Reshaping a minibinder for a plant NAD(P)-binding protein

The surface this binder covers is a helix with mostly small or nonpolar side chains along its middle and charged ones near its ends, bordered by loops. It belongs to an NAD(P)-binding domain-containing protein from flowering plants (Mesangiospermae), and the sequence may represent just one domain.

Target sequence: MLLFHGNLDQFYKADRGAHNYYLEKGIVDGRPDHILNLIHYEDAASLSVAIMKKKFRGQIYLGCDDHPLSRQEMMDLVNKSGKFSKKFDKFTGTDGPLGKRLSNTRTRQEVGWEPKYPSFARFLESRI

The binder has 64 residues and meets the target with three strands and a helix.

Starting sequence: MSDEDVYRIIFDPDDPGGRFLMIINGKIVGLDVELKEGESDEELKERILKKIIELIEELKKEKQ

This is the structural model for those sequences.
């Protein structure tokens, strides 16, 4: 069984995900220190294949990369990368949930799966 | 978003069709994937990738 932690915005690829939404808005009313547990769409798919092929039973796995980061950290990486036509301006919110930092260590060890993109930073270093 | 938005995927080992159950925004959602004879892991991954993208986009429309 595979777990994807967080909300609909935890899944990403180059042109989809929270980073793309924030870039389009430029200024976002959300707290900058909220923690995201991201996973690239390709990694979500490969983890699903691994679970299906190994026929694990009655198990709950966390489906996230191993590098949780704040909204601010994510957008700092986006701005620094030079890979987007827009720059993100700022978060203006001061309230809301902080989120939790999750680990994919059990998923990697028990499923025998490794993400192609172990972090959002590693994704941005890739040619996509 | 709150901590209740944590997602889960529940595999049903008695479903030979390779059905996955996911918990996204507190909702149990299914992803049906049929295994095909002669299909490579990479081909299966690409099919699942497309299904996950479609599912997430559909769920985003429902949230709007």
């Amino acid at each position: 069984m595979l777990l994807f932690h967080g909300n609909l915005d935890q899944f990403y690829k180059a042109d989809r995900g929270a980073h793309n939404y924030y870039l389009e808005k430029g200024i976002v009313d959300g707290r900058p220190d909220h923690i995201l547990n991201l996973i690239h769409y390709e990694d979500a798919a490969s983890l699903s294949v691994a679970i299906m092929k190994k026929k694990f039973r009655g198990q709950i796995y966390l489906g996230c990369d191993d590098h949780p980061l704040s909204r601010q950290e994510m957008m700092d990486l986006v701005n620094k990368s030079g890979k987007f036509s827009k720059k993100f301006d700022k978060f203006t919110g001061t309230d809301g949930p902080l989120g939790k930092r999750l680990s994919n260590t059990r998923t990697r060890q028990e499923v025998g799966w490794e993400p192609k993109y172990p972090s959002f930073a590693r994704f941005l270093e890739s040619r996509i | 978003m709150s901590d209740e938005d944590v997602y889960r995927i529940i595999f049903d080992p008695d479903d030979p069709g390779g059905r996955f159950l996911m918990i996204i925004n507190g909702k149990i959602v299914g992803l049906d994937v049929e295994l095909k004879e002669g299909e490579s892991d990479e081909e299966l991954k690409e099919r699942i990738l497309k299904k996950i993208i479609e599912l997430i986009e559909e769920l985003k429309k429902e949230k709007q």

All structures and changes in binding here are computed predictions, not laboratory measurements. Each variant is made from the best design so far, called the baseline, and compared with it.

In the binder's strands, Arg8 grazes target Leu3 and Phe4, while Phe20 rests on target Ser48 and Met52. Is a variant with Arg8 to Lys and Phe20 to Pro likely to gain or lose affinity? Likely neither; predicted affinity holds, and the baseline stays. Lys8 remains peripheral and Pro20 keeps only target Met52, suggesting that this pose depends little on the ring.

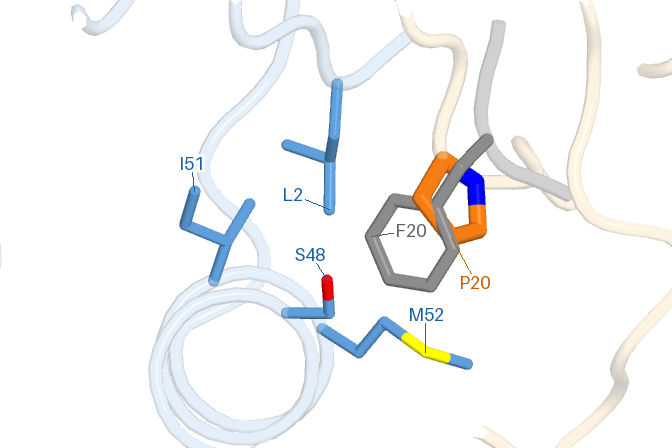
Binder Phe20 to Pro, with the old side chain gray, the new one orange, and target Leu2, Ser48, Ile51 and Met52 blue. In every panel, a dashed line is a polar contact in that particular model; the text follows the consensus of the predictions, so the two can differ.

On the first strand, binder Phe11 lies against target Met1, Ile51, Lys55 and Phe56. Would Phe11 to Tyr, with the lightly engaged Arg8 changed to Tyr, compromise the binder's hold? Unlikely; the modelled hold stays about the same, and neither edit is kept. Tyr8 only skims the target and Tyr11 has no lasting contact. The contacts do not explain why that loss costs so little.

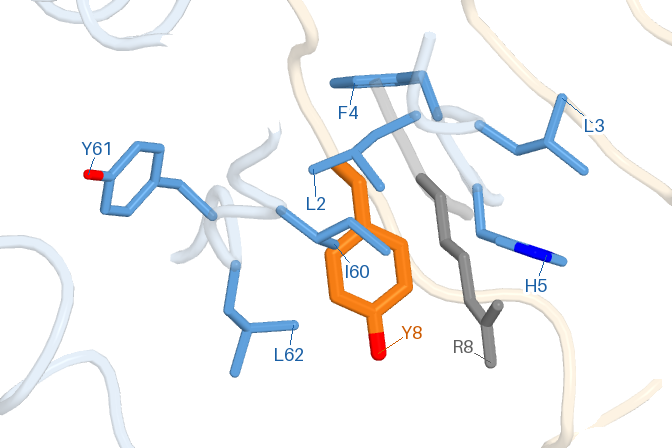
Binder Arg8 to Tyr, near target Leu3, Ile60 and Tyr61.

On the binder's helix, Leu49 touches target Tyr41 and Leu59 touches target Leu8. Do Leu49 to Asp and Leu59 to Met bring stronger binding? No, predicted binding weakens, and both are dropped. The new residues keep the same partners. A carboxylate may be a poor substitute for leucine against an aromatic ring, though the edits are not tested separately.

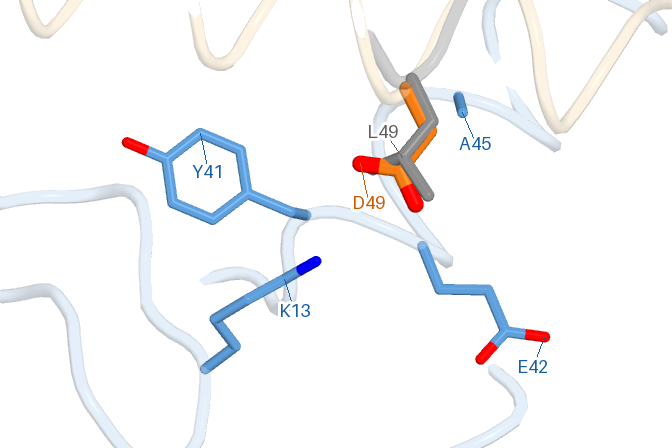
Binder Leu49 to Asp, near target Tyr41, Glu42 and Ala45.

Binder Tyr7, on the first strand, touches target Gly6, while the helix's Ile52 nestles among target Phe11, Tyr41 and Ala44. After Tyr7 to Phe and Ile52 to Ala, does the binder attach better? No, it is predicted to attach less well, so the baseline stands. Phe7 reaches target Phe4 and Gln10 and bonds to the backbone of His5, but Ala52 retains only target Tyr41. Lost nonpolar packing beneath the helix is a plausible cause.

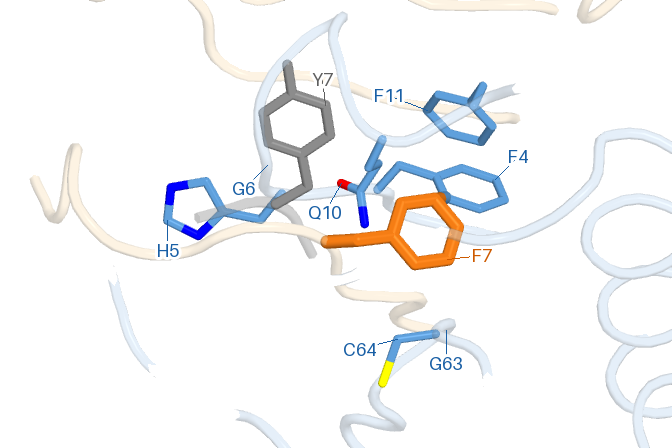
Binder Tyr7 to Phe, near target Phe4, His5, Gly6 and Gln10.

Binder Tyr7 is thus still beside target Gly6, and binder Phe11 beside the patch around target Ile51. Would you expect Tyr7 to Phe with Phe11 to Leu to help engagement? Yes, the predicted gain is large, and this becomes the baseline. The pose shifts, seating Phe7 among target Phe11, Ile39, Ala44 and Gly63, while Leu11 meets target Ile51, Phe56 and Arg57. Their backbones hydrogen-bond to those of target Gly63 and Gly58, respectively. A ring without a hydroxyl probably suits this nonpolar pocket, but Phe7 sits elsewhere in the previous variant, so credit belongs to the pair.

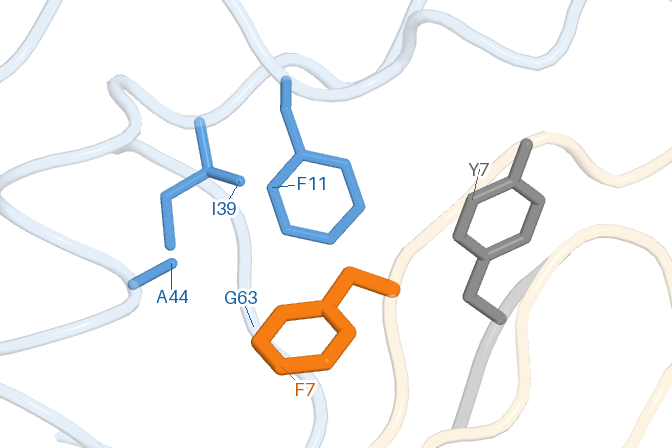
Binder Tyr7 to Phe, with the old binder laid onto the new pose, among target Phe11, Ile39, Ala44 and Gly63.

In this pose, binder Ile24 on the second strand contacts target Phe11, and Lys63 at the helix's end contacts target Phe4. Which binds more strongly, the baseline or a variant with Ile24 to Pro and Lys63 to Tyr? The baseline does, by prediction, and it stays. The binder shifts again, with Pro24 just brushing target His5 and Tyr63 on target Leu8. Proline lacks a backbone NH and may disturb the strand as well as giving up packing.

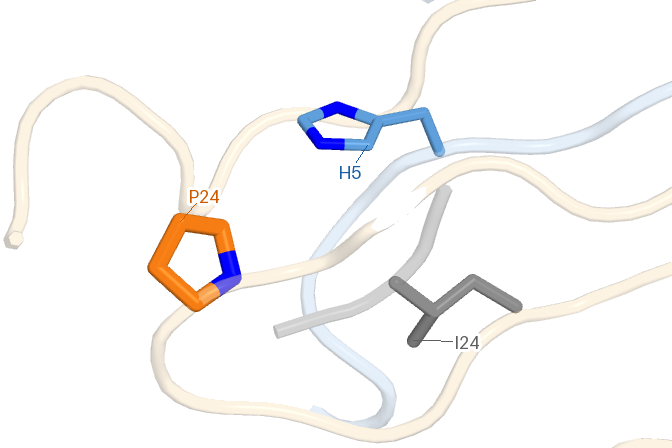
Binder Ile24 to Pro, with the old binder laid onto the new pose, near target His5.

Also on the second strand, binder Met22 scarcely reaches target Ser48. Is affinity likely to rise or fall with Met22 to Tyr and Lys63 to Ala, which trims the side chain on target Phe4? It is predicted to rise, and both edits join the baseline. Tyr22 hydrogen-bonds to target Ser48, while Ala63 has little contact with Phe4. Giving the serine a polar partner seems the likelier reason, although neither edit is isolated.

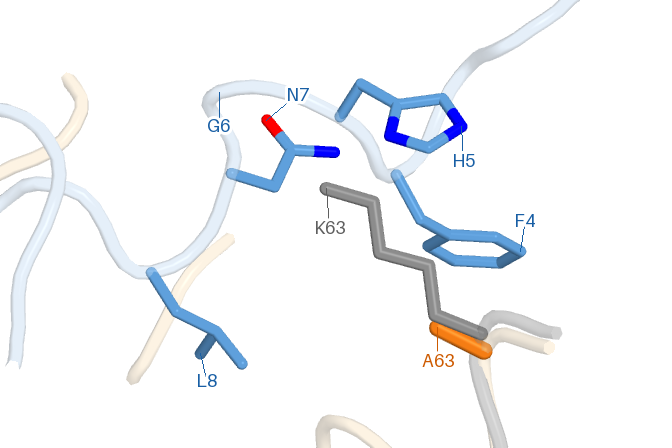
Binder Lys63 to Ala, near the target loop from Phe4 to Leu8.

Binder Val6, in the loop before the first strand, touches target Asn37, Cys64 and Leu102; binder Leu11 touches target Ile51 and Lys55 through Arg57. Would Val6 to Thr and Leu11 to Phe compromise the hold? Unlikely; the modelled hold tightens, and both are carried forward. Thr6 makes a backbone hydrogen bond to target Gln10, and binder Asp5 gains a bond to the backbone of target Leu8. The restored Phe11 covers target Ile51 and Met52 and keeps the Gly58 bond. Better anchoring of the loop may contribute.

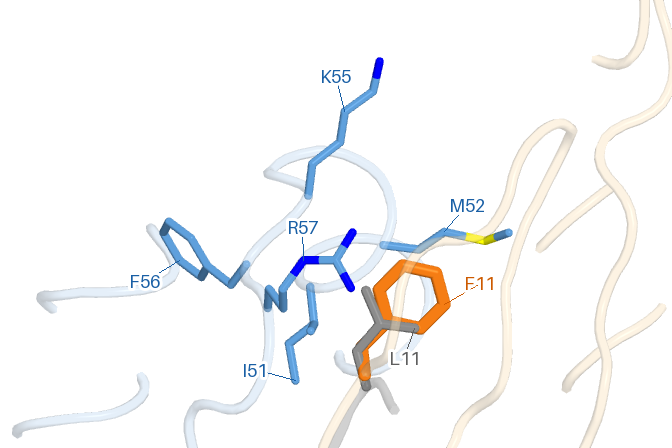
Binder Leu11 to Phe, near target Ile51, Met52 and Phe56.

Binder Phe20 rests on target Ser48 and Met52, and the loop residue Asn25 hydrogen-bonds to target Gln10 and the backbone of His5. Do Phe20 to Val and Asn25 to Asp strengthen binding? No, predicted binding weakens sharply, and both are discarded. Val20 keeps only target Met52, Asp25 lies against target Asn7 without the former bonds, and binder Asp5 lets go of target Leu8. Losses in separate places may add up, but the blame cannot be divided.

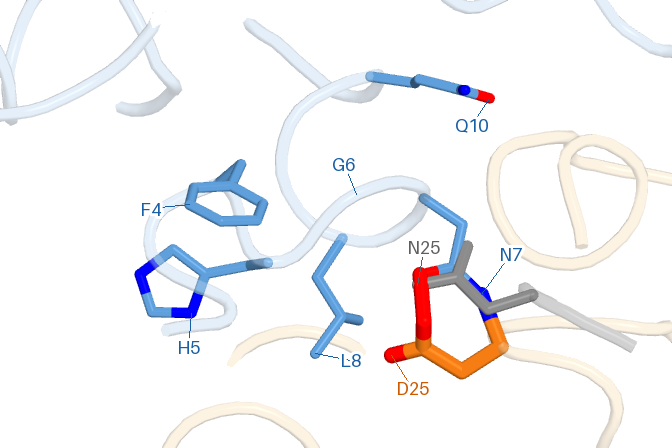
Binder Asn25 to Asp, near target His5, Asn7 and Gln10.

Binder Asp5 hydrogen-bonds to the target backbone from Asn7 to Asp9, despite the nearby negative charge of Asp9, and binder Pro13 leans on target Lys55 and Arg57. After Asp5 to Arg and Pro13 to Glu, does the binder attach better? No, it is predicted to attach far less well, and the baseline is unchanged. Arg5 forms a salt bridge with target Asp9, as does Glu13 with target Arg57. However, Arg5 also approaches the positive target Arg71, and binder Phe11 leaves target Ile51. Repulsion and lost packing may outweigh the new bridges.

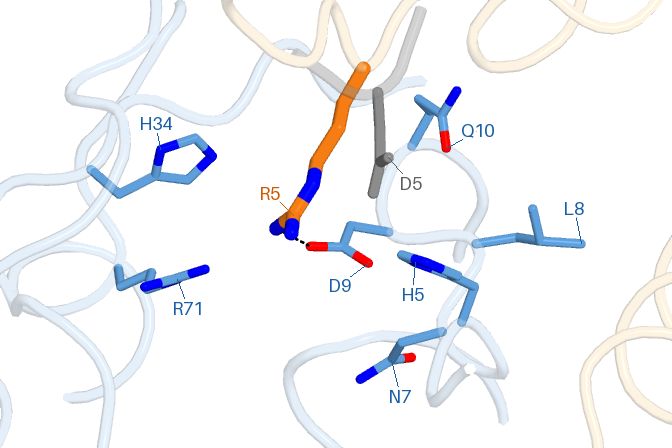
Binder Asp5 to Arg, near target Leu8, Asp9 and Arg71.

Binder Ile10 lies along target Gly58 and Ile60, and the helix's Ile56 meets target Phe11 and Tyr41. Would you expect Ile10 to Arg and Ile56 to Val to help? No, modelled engagement seems unaffected, and neither is adopted. Both keep their partners, perhaps because arginine's long stem and the smaller valine still supply enough nonpolar surface.

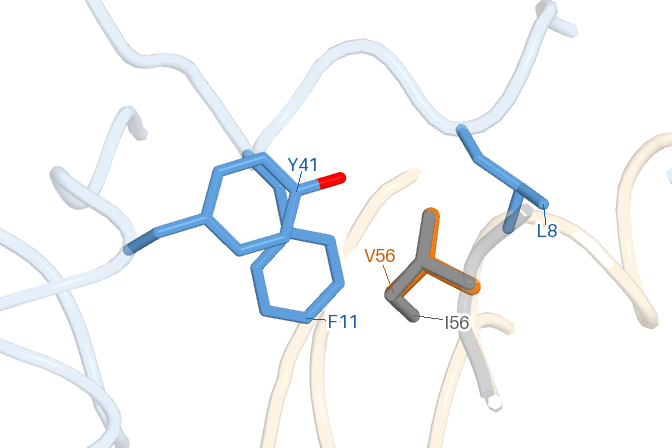
Binder Ile56 to Val, near target Leu8, Phe11 and Tyr41.

Binder Tyr22 bonds to target Ser48, and binder Leu49 covers target Tyr41 and Ala45. How does a variant with Tyr22 to Val and Leu49 to Lys rank against the baseline? The baseline is predicted to bind far more strongly and remains. The pose shifts and Val22 has no stable contact, although Lys49 keeps its neighbors and adds a salt bridge to target Glu42. Losing the Ser48 bond probably matters, and charge at position 49 may too, since the Asp49 variant also falls behind.

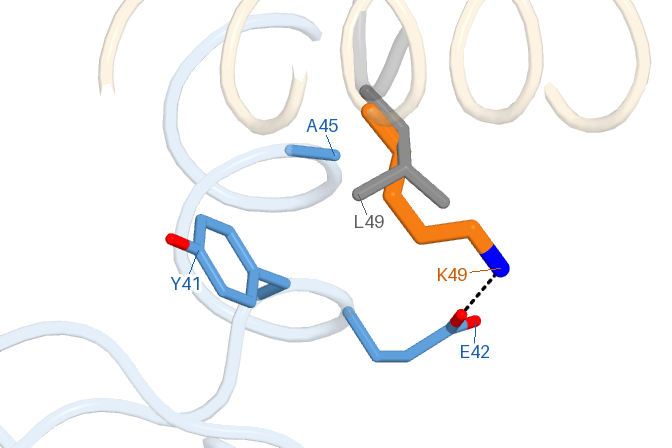
Binder Leu49 to Lys, near target Tyr41, Glu42 and Ala45.

Binder Asp5 and Asn25 both hydrogen-bond to the target loop spanning His5 to Gln10. Is a variant with Asp5 to Gly and Asn25 to Asp likely to gain or lose affinity? Likely neither; computed affinity holds, and so does the baseline. Gly5 hardly engages, but Asp25 bonds to target Gln10 and the backbone of Leu8. It may take over from Asp5, whereas the earlier variant carrying both aspartates may have crowded negative charge around this loop.

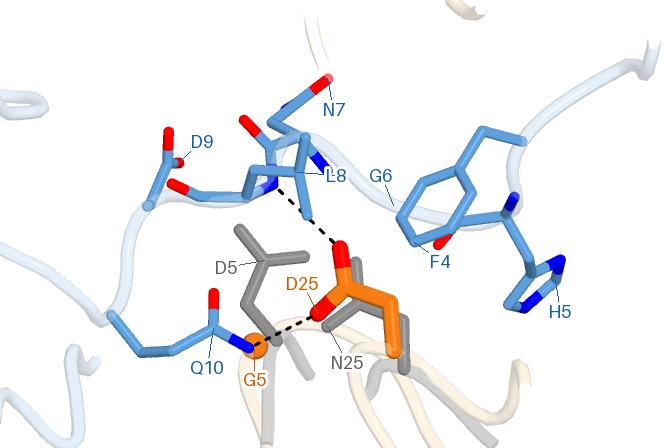
Binder Asn25 to Asp and Asp5 to Gly, near the target loop from Phe4 to Gln10.

The binder helix's Ile48 sits on target Ala45 and Ser48. Would Ile48 to Leu, with the loop-binding Asp5 again changed to Gly, compromise the hold? Unlikely; the predicted hold is about the same, and the edits are set aside. Both new residues make only glancing contact. The Asp5 bonds therefore seem dispensable even without Asp25.

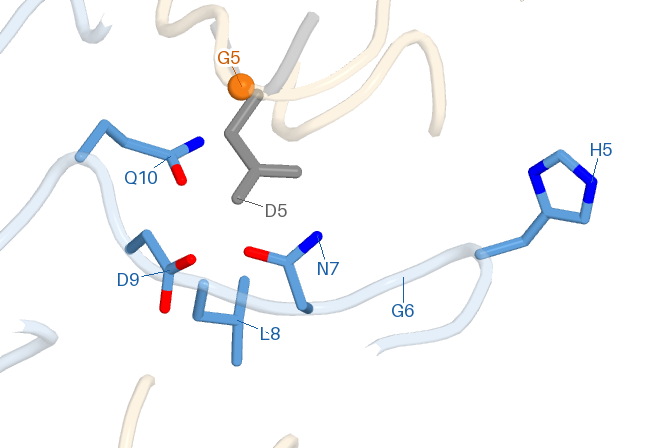
Binder Asp5 to Gly, near target Asn7, Leu8, Asp9 and Gln10.

Binder Glu4, in a loop, skims target Asn37, Gly99 and Lys100, while Lys27 on the third strand touches target Leu2 and Phe4. Do Glu4 to Pro and Lys27 to Arg bring stronger binding? No; predicted binding roughly matches the baseline, which stays. Pro4 meets target His5 and Arg27 keeps target Phe4, suggesting a tolerant rim.

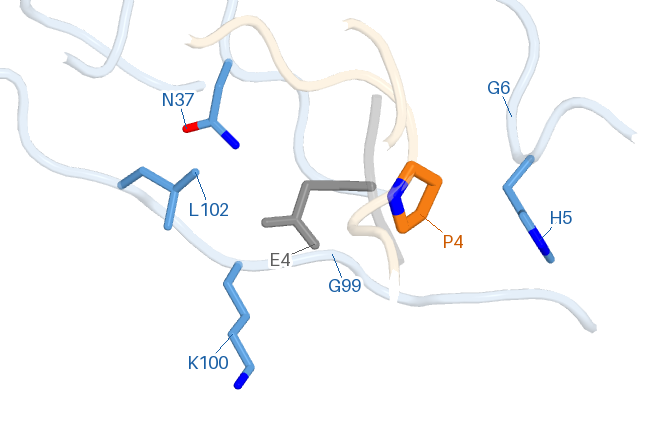
Binder Glu4 to Pro, near target His5, Asn37 and Lys100.

Binder Asp41, on the helix, forms a salt bridge with target Lys53. After Asp41 to Tyr, with the loosely placed Glu4 changed to Phe, does the binder attach better? No, it is expected to attach about as before, and neither edit is kept. Phe4 settles on target Gly99, Lys100 and Leu102, and the new tyrosine trades the bridge for target Val49. These changes may cancel, or may simply matter little.

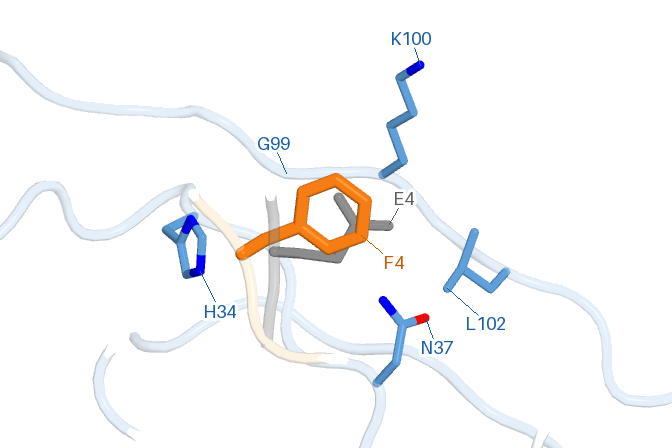
Binder Glu4 to Phe, near target Gly99, Lys100 and Leu102.

The best design overall carries Val6 to Thr, Tyr7 to Phe, Met22 to Tyr and Lys63 to Ala, with position 11 back at Phe. It is predicted to bind far better than the start, with a confidently modelled interface.

Final sequence: MSDEDTFRIIFDPDDPGGRFLYIINGKIVGLDVELKEGESDEELKERILKKIIELIEELKKEAQ

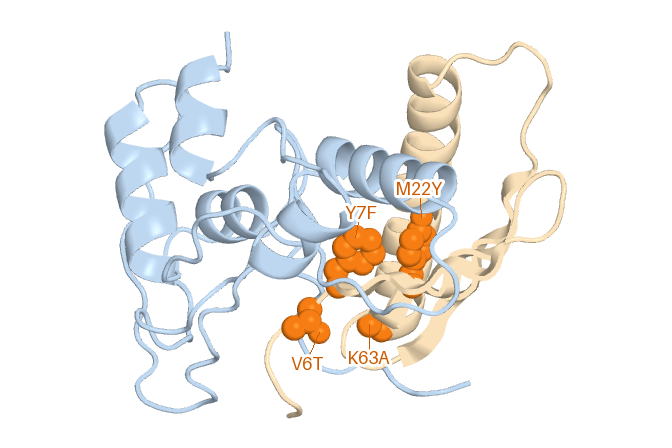
The final complex, with the target pale blue, the binder pale orange, and side chains that differ from the start as orange spheres.

Against this target, the predictions favor a first strand whose backbone bonds at binder positions 7, 9 and 11 to target Gly63, Tyr61 and Gly58. Its side chains there are nonpolar: Phe7 in the pocket by target Ile39, Ile9 on target Leu47 and Ile51, and Phe or Leu at 11. They also favor binder Tyr22 as a partner for target Ser48, Ile24 against target Phe11, and nonpolar helix residues at 49, 52 and 56 around target Tyr41. Small polar residues at binder positions 6 and 25 suit the loop around target Gln10, while positions 4, 10, 27 and 41 appear tolerant.

The changes to avoid, each seen only alongside another edit, are proline at binder position 24, small side chains at 22 or 52, charge at 49, Val20 paired with Asp25, and Arg5 paired with Glu13. In these models, a new salt bridge does not make up for disturbed packing and hydrogen bonds.